# Designing a nanobody against a BolA-like protein

The target is a BolA-like protein from Metakinetoplastina: MFRMTRLRMAITAADIEAKLRNSEKLKPVHGVKVVDVSGGCGSFFNITVTSAAFRDRSLVQQHRLVNEVLKGEIPLIHGFSLTTKVE

The starting nanobody, numbered sequentially along its chain: QVQLQESGGGLVQAGGSLRLSCAASGSLEGLVANDWDRQAPGKQRELVATISSGGRTDYADSVKGRFTISRDNAKNTVYLQMNSLKPEDTAVYYCNAMLQISPTTLAIYWGQGTQVTVSS

Computed backbone of the complex, before any changes:
Amino acid sequence: MFRMTRLRMAITAADIEAKLRNSEKLKPVHGVKVVDVSGGCGSFFNITVTSAAFRDRSLVQQHRLVNEVLKGEIPLIHGFSLTTKVE
Amino acid sequence: QVQLQESGGGLVQAGGSLRLSCAASGSLEGLVANDWDRQAPGKQRELVATISSGGRTDYADSVKGRFTISRDNAKNTVYLQMNSLKPEDTAVYYCNAMLQISPTTLAIYWGQGTQVTVSS
Repeated sequence: MFRMTRLRMAITAADIEAKLRNSEKLKPVHGVKVVDVSGGCGSFFNITVTSAAFRDRSLVQQHRLVNEVLKGEIPLIHGFSLTTKVE
Repeated sequence: QVQLQESGGGLVQAGGSLRLSCAASGSLEGLVANDWDRQAPGKQRELVATISSGGRTDYADSVKGRFTISRDNAKNTVYLQMNSLKPEDTAVYYCNAMLQISPTTLAIYWGQGTQVTVSS
């Protein structure tokens, strides 16, 4: 009996999208787009988030809010580009 | 793209000091901020210090007065001077760079981390 053991589990665009869409900190979320731009390696993503939670926050503050939501995923990636919109 | 490499971690006795470095390669056009975060085993990652492109700094309450963030723009290097170290400062320390690439878009890059261990 053979068992295939994965040595590393890559984070997918779908994983990131689900995390952002379901975040209590970003509620209400009006839109999320996540694209893996690392050729499927899961190391760099282009992310667009539309959320009313960004209102009255600076661009850096908006990005830090998203970083907080993704804090479990960030150690598994090299980075991302993030476009934020209020709606 | 930007690549970041942390260095300067190691083992140090409580009360001691270390200086961490975060060297950037690639273009830093659009830089708006650098952060140092840390993550101790079994704990959540936390923001430790930040420096804006204009030089404004801020710190977590737990390190205020003991840690100093600085940046050398000529060397594209960010530093974290850590003084009066405590065992609770033991963690992997990570740096980032946040670059504004349009009015609504930042790119953020993280280093792979450097271990700091503070023995009692």

All structures and binding effects here, however plausible, are computed predictions rather than measurements.

## CDR3 and CDR1 side chains

The first design tries Y109F in the binder's CDR3, where Tyr109 rests against the target's Phe44. Should the binder carry this swap, its predicted affinity will hold about steady. Phe109 keeps the same contact, so the hydroxyl seems to add little. Tyrosine stays.

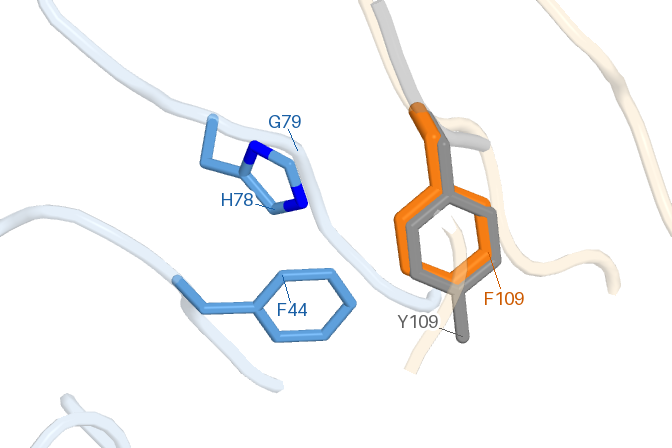
Y109F near target Phe44, His78 and Gly79, with the old side chain gray, the new one orange and target residues blue. Throughout, dashed lines are the polar contacts of just the one model drawn; some don't hold up in repeat predictions, and the text doesn't count them.

Next is V32M in CDR1, where the binder's Val32 only grazes Val60 on the target's helix. The predicted outcome, compared with the running best, is a wash. The longer methionine does settle against Val60, but that extra hydrophobic contact apparently counts for little, and the swap is dropped.

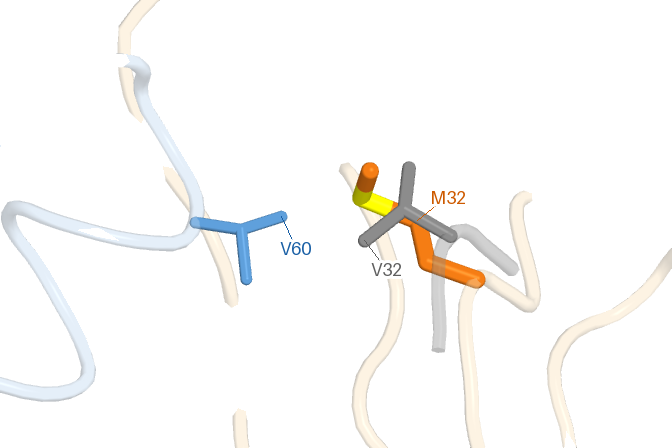
V32M beside target Val60.

## CDR3 along the target's strand

Binder Thr105 lies against the target's Leu82 and Thr83 and hydrogen-bonds to the latter. The swap here is T105W. When introduced, it is predicted to impair binding severely. No reliable bound arrangement emerges, so there are no new contacts to inspect. A large, greasy indole may be hard to accommodate beside this strand.

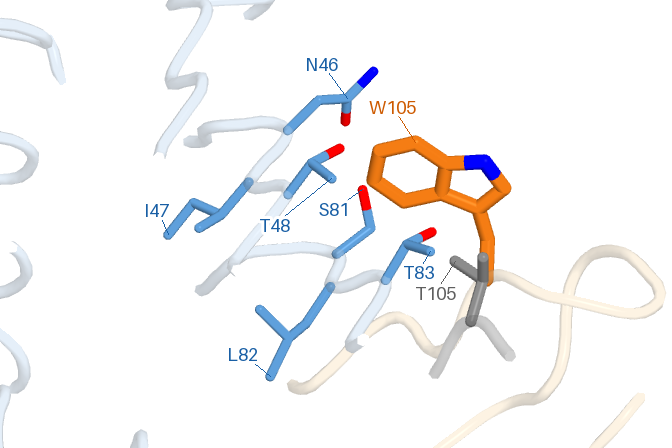
T105W with target Ser81, Leu82, Thr83 and nearby residues.

I108Q changes a CDR3 residue that pairs backbone to backbone with the target's Phe80 and also leans on it. With this swap, the binder's affinity is expected to rise. Gln108 preserves both interactions and adds a hydrogen bond to Asn67 on the target's helix, although binder Met98 loses touch with target Arg64. The likely advantage is an amide that reaches a polar partner isoleucine cannot bond with. This design becomes the running best.

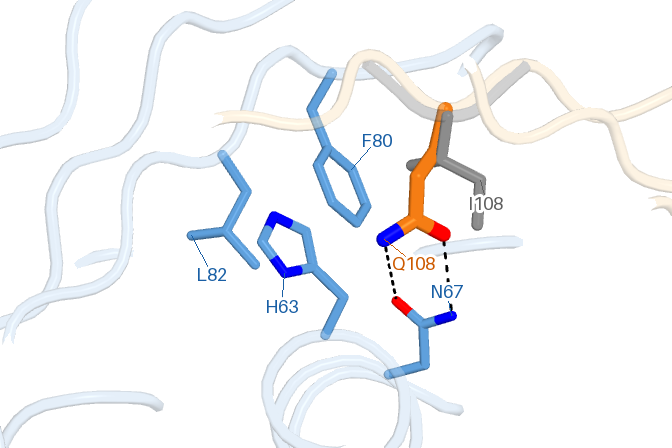
I108Q among target His63, Asn67, Phe80 and Leu82.

T104K alters a CDR3 position whose backbone hydrogen-bonds to that of target Thr84. Against the running best, the computed result is about even. Lys104 makes the same bond and nothing new, as you might expect when the main chain does the work. Threonine stays.

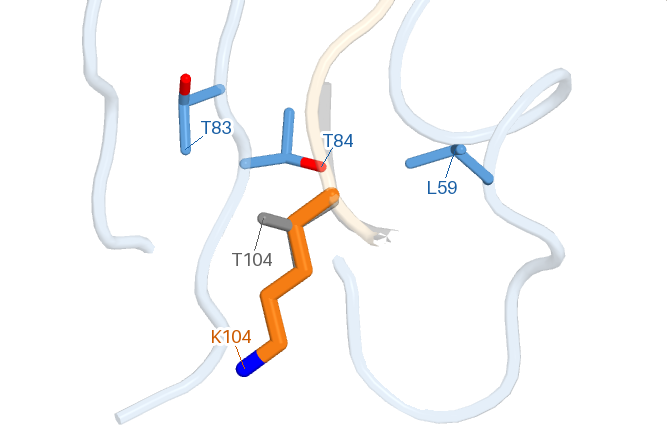
T104K near target Leu59, Thr83 and Thr84.

Y109F now returns on the Gln108 background, with binder Tyr109 still against target Phe44. Again it has no appreciable effect on modelled binding. Phe109 touches both Phe44 and the target's loop residue His78, and the binder's Gln1 also meets Phe44. These additions seem to be worth little, and the running best is unchanged.

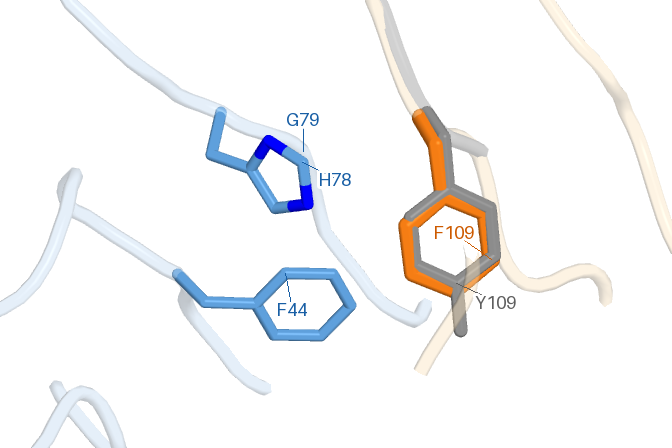
Y109F on the Gln108 background, with target Phe44, His78 and Gly79.

## Between the helix and the strand

Binder Leu106 nestles against the target's Leu59, Val60 and His63, while its backbone hydrogen-bonds to His63 and pairs with target Leu82. Should the binder carry L106T, its predicted affinity will go up. Thr106 gives up Val60 but keeps the Leu59 and His63 contacts and the Leu82 pairing, and the bond to His63 now appears to come from its side chain. Binder Met98 picks up Val60. Threonine plausibly suits this spot because it combines a hydroxyl with a compact, beta-branched shape that favors strands. The swap joins Gln108 in the running best.

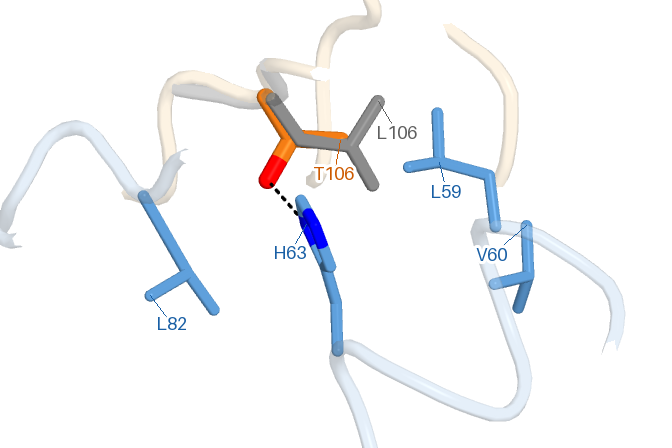
L106T with target Leu59, Val60, His63 and Leu82.

T105I revisits the binder threonine that touches target Leu82 and bonds to Thr83. The predicted outcome relative to the running best is a large loss. Ile105 still contacts Thr83, but the hydrogen bond and the Leu82 contact go, and the binder's framework Arg45 leaves target Ile74. As with tryptophan, added hydrophobic bulk looks unwelcome.

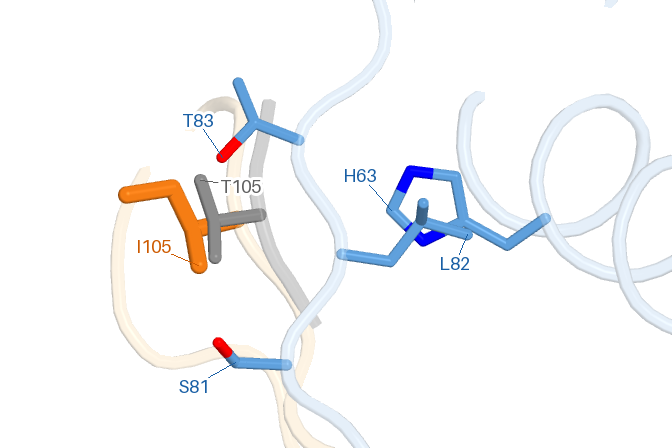
T105I with target His63, Ser81, Leu82 and Thr83.

T105V replaces the hydroxyl of that same Thr83-bonded threonine with a methyl group. It is predicted to weaken binding, though less than isoleucine does. Val105 touches only Thr83, and the Arg45 contact with Ile74 again disappears. Since valine is about the size of threonine, bulk cannot be the whole story, and a nonpolar group may sit poorly where the hydroxyl was. Thr105 stays.

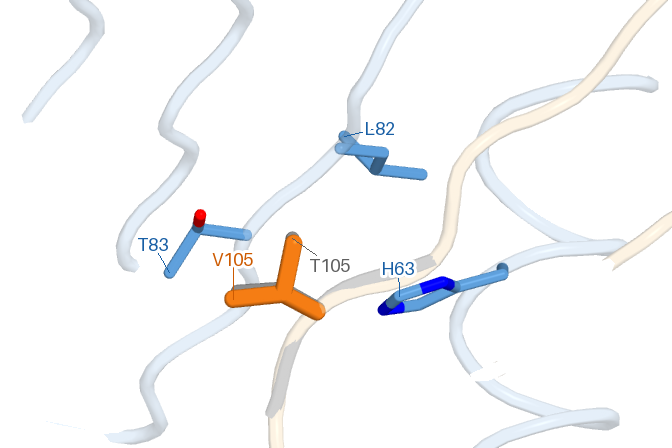
T105V with target His63, Leu82 and Thr83.

M98E puts a negative charge into CDR3, where binder Met98 lies against target Val60. With it, affinity is expected to fall sharply. Glu98 finds no stable partner, even with the target's Arg64 nearby. Binder Ala107 gains contact with target Ser81, but the salt bridge from binder Asp35 to Arg64 is lost, as are hydrogen bonds from binder Gln44 to target Lys71 and from the binder's Val2 backbone to His78. A carboxylate beside a hydrophobic patch probably unsettles the wider interface.

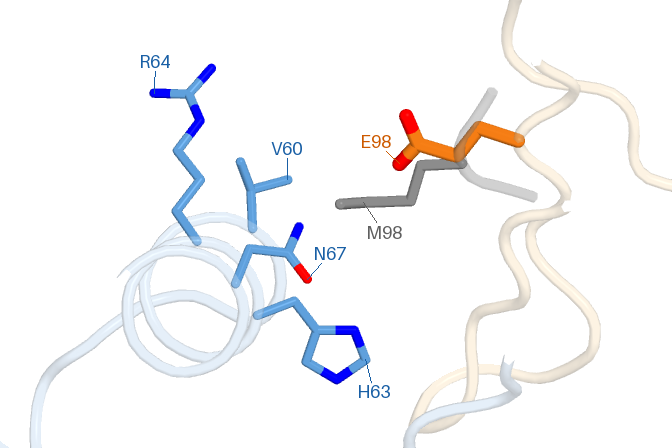
M98E facing target Val60, His63, Arg64 and Asn67.

T106N exchanges one polar residue for another, at the binder threonine that contacts target Leu59 and bonds to His63 and Leu82. Measured against the running best only in the model, the result is a heavy loss. Asn106 keeps all of those interactions, so the contacts don't explain it. Asparagine's weaker preference for strands is one possibility. In any case, polarity alone does not appear to be enough.

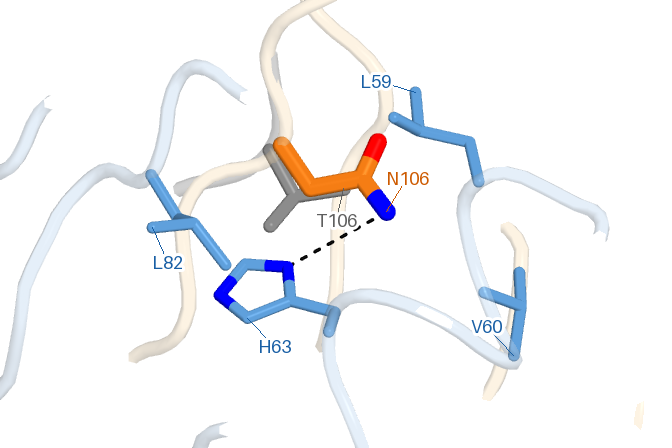
T106N with target Leu59, Val60, His63 and Leu82.

T105G removes the binder side chain that touches target Leu82 and bonds to Thr83. When introduced, it leaves predicted binding essentially unchanged. Gly105 only brushes the target, while the backbone of neighboring Thr104 gains a hydrogen bond to target His63, which may compensate. So the Thr83 bond looks dispensable, and having no side chain seems easier here than having a hydrophobic one. The running best keeps threonine.

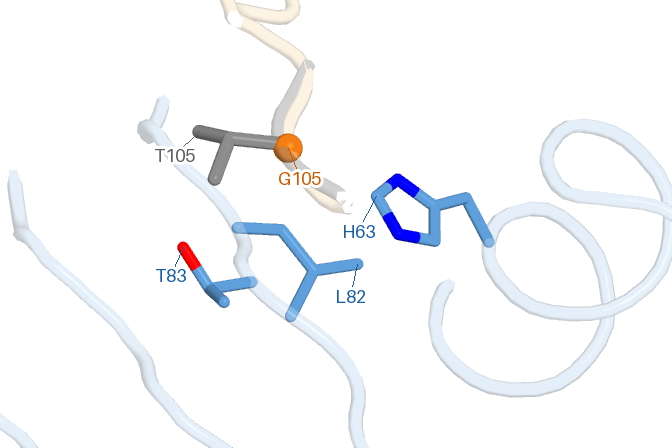
T105G with target His63, Leu82 and Thr83.

## The His78 loop and Arg64

Y109M removes the binder's aromatic ring, which by now contacts target Phe44 and His78. Should the binder carry it, modelled affinity will increase. Met109 itself only skims the target's His78 and Gly79. Elsewhere, binder Gln108 gains a hydrogen bond to His63, Met98 regains Arg64 and Ala107 meets Ser81, while Gln108's side-chain contact with Phe80 and Val2's bond to His78 are lost. Since phenylalanine made no difference, the benefit may come from shedding the rigid ring and letting the rest of CDR3 settle. Met109 is carried forward with Thr106 and Gln108.

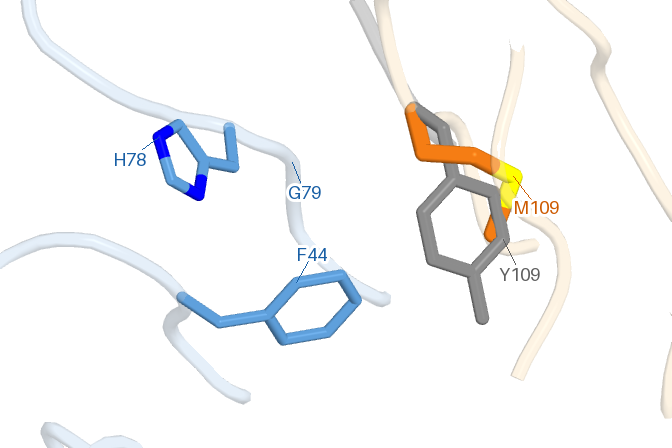
Y109M with target Phe44, His78 and Gly79.

D35Y replaces the CDR1 aspartate that forms a salt bridge with target Arg64. The predicted outcome against the running best is a major loss. Tyr35 hardly reaches Arg64, binder Thr50 loses its hydrogen bond to that arginine, and binder Val32 and Met98 both leave Val60. New contacts from binder Gln108 to Phe80 and Trp110 to Ile77 and His78 do not make up for this. The charge pair probably anchors this side of the interface, though tyrosine's bulk may also contribute. Asp35 stays.

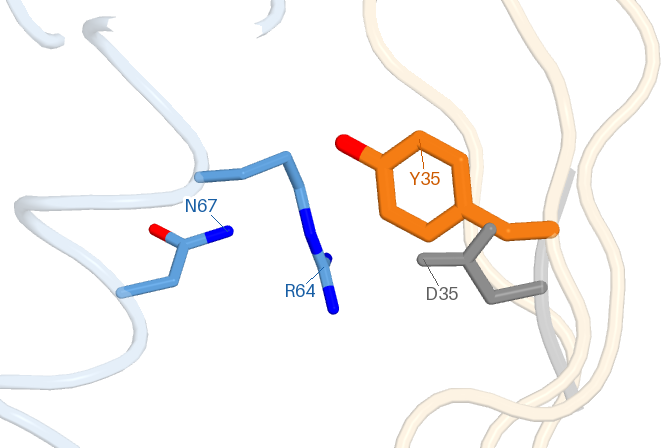
D35Y with target Arg64 and Asn67.

## Along the CDR3 strand pairing

T104R returns to the binder position whose backbone pairs with target Thr84. It has little effect on computed binding. Arg104 keeps the pairing but brings its positive charge close to the target's Lys85, and binder Met98 slips off Arg64. Any repulsion appears too mild to matter, and the swap is not kept.

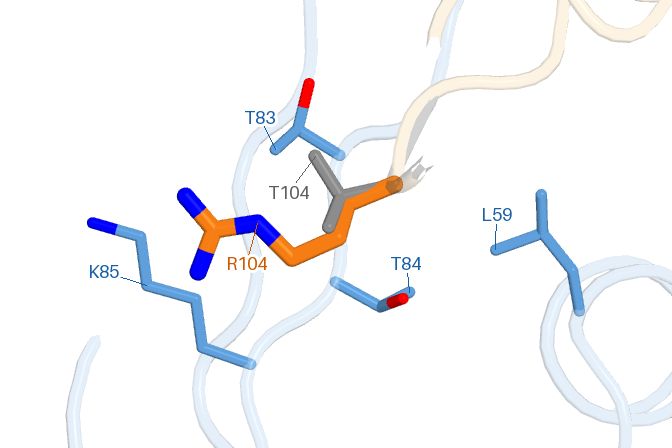
T104R with target Leu59, Thr83, Thr84 and Lys85.

T104S trims a methyl group from that same Thr84-paired residue. With serine, predicted affinity stays about where it is. The backbone bond persists, as it does with lysine and arginine, suggesting that side-chain identity matters little here. Thr104 remains.

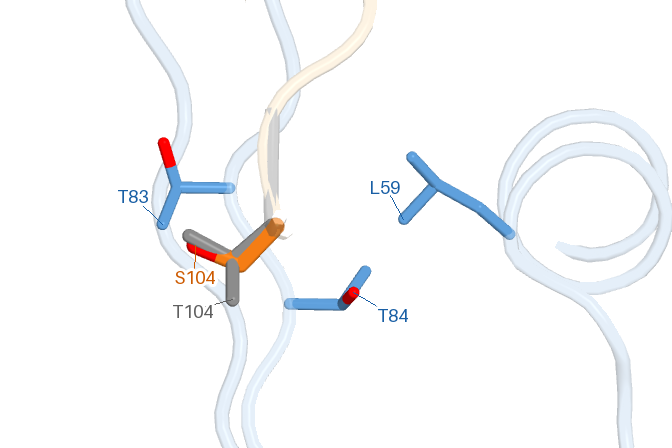
T104S with target Leu59, Thr83 and Thr84.

T105F puts a ring on the binder position whose threonine still hydrogen-bonds to target Thr83. Compared with the running best, the prediction is a steep loss. The complex cannot be modelled with confidence, just as with tryptophan, which fits the inference that this site rejects hydrophobic bulk.

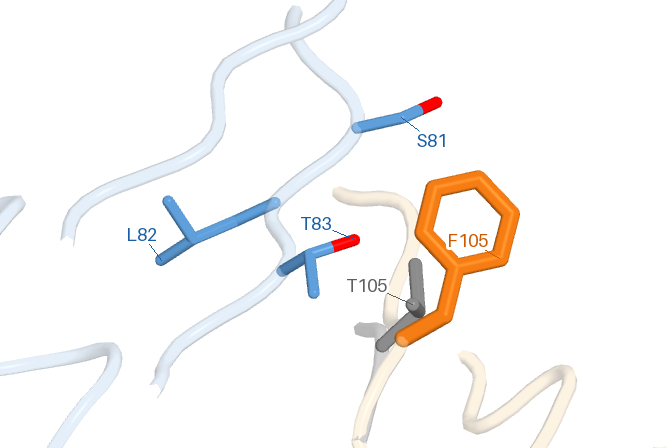
T105F with target Ser81, Leu82 and Thr83.

Q108L changes the binder glutamine that lies against target His63, hydrogen-bonds to His63 and Asn67, and pairs with the Phe80 backbone. When introduced, it is predicted to damage binding badly. No trustworthy binding mode is found. Leucine cannot make the side-chain hydrogen bonds, which is a likely cause and agrees with glutamine's earlier advantage over isoleucine. Gln108 stays.

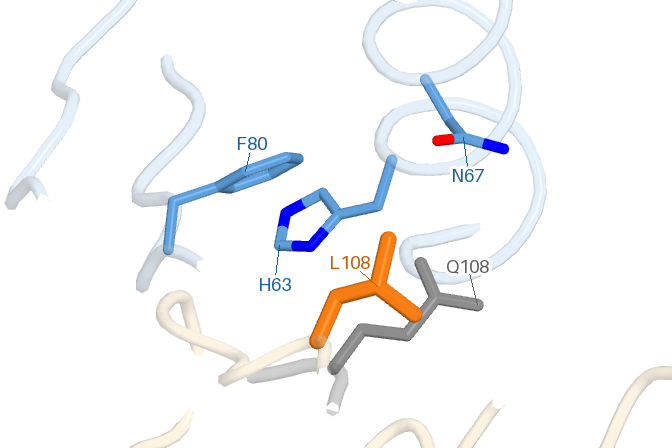
Q108L with target His63, Asn67 and Phe80.

## The whole interface

The best design overall combines L106T, I108Q and Y109M. It has a confidently modelled interface and is predicted to bind far better than the starting nanobody.

Its sequence is: QVQLQESGGGLVQAGGSLRLSCAASGSLEGLVANDWDRQAPGKQRELVATISSGGRTDYADSVKGRFTISRDNAKNTVYLQMNSLKPEDTAVYYCNAMLQISPTTTAQMWGQGTQVTVSS

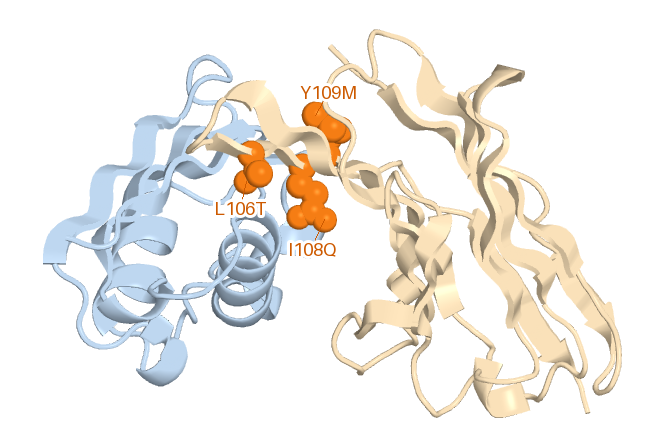
The final complex, with the target pale blue, the binder pale orange and the side chains that differ from the start shown as orange spheres.

The predictions favor a binder whose CDR3 runs alongside the target's strand, with the backbones of binder positions 104, 106, 108 and 110 bonding to target Thr84, Leu82, Phe80 and His78. From that strand, particular polar side chains should reach the helix: threonine at 106 for His63, and glutamine at 108 for His63 and Asn67. Asparagine at 106 and leucine at 108 are both strongly disfavored.

Along the helix, the models favor keeping binder Asp35 and Thr50 on target Arg64, and an uncharged, hydrophobic Met98 against Val60, His63 and Arg64. Avoid tyrosine at 35 and glutamate at 98. The binder's framework also meets the target, through Gln44 at Lys71 and Trp110 at Ile74, though no swap tests either.

At binder position 105, the predictions favor threonine or glycine over any of the hydrophobic residues tried, especially the large ones. At 109 they prefer flexible methionine to an aromatic ring, even though it touches the target less. Position 104 accepts each of the polar and basic residues tried, and lengthening Val32 to methionine brings no predicted benefit.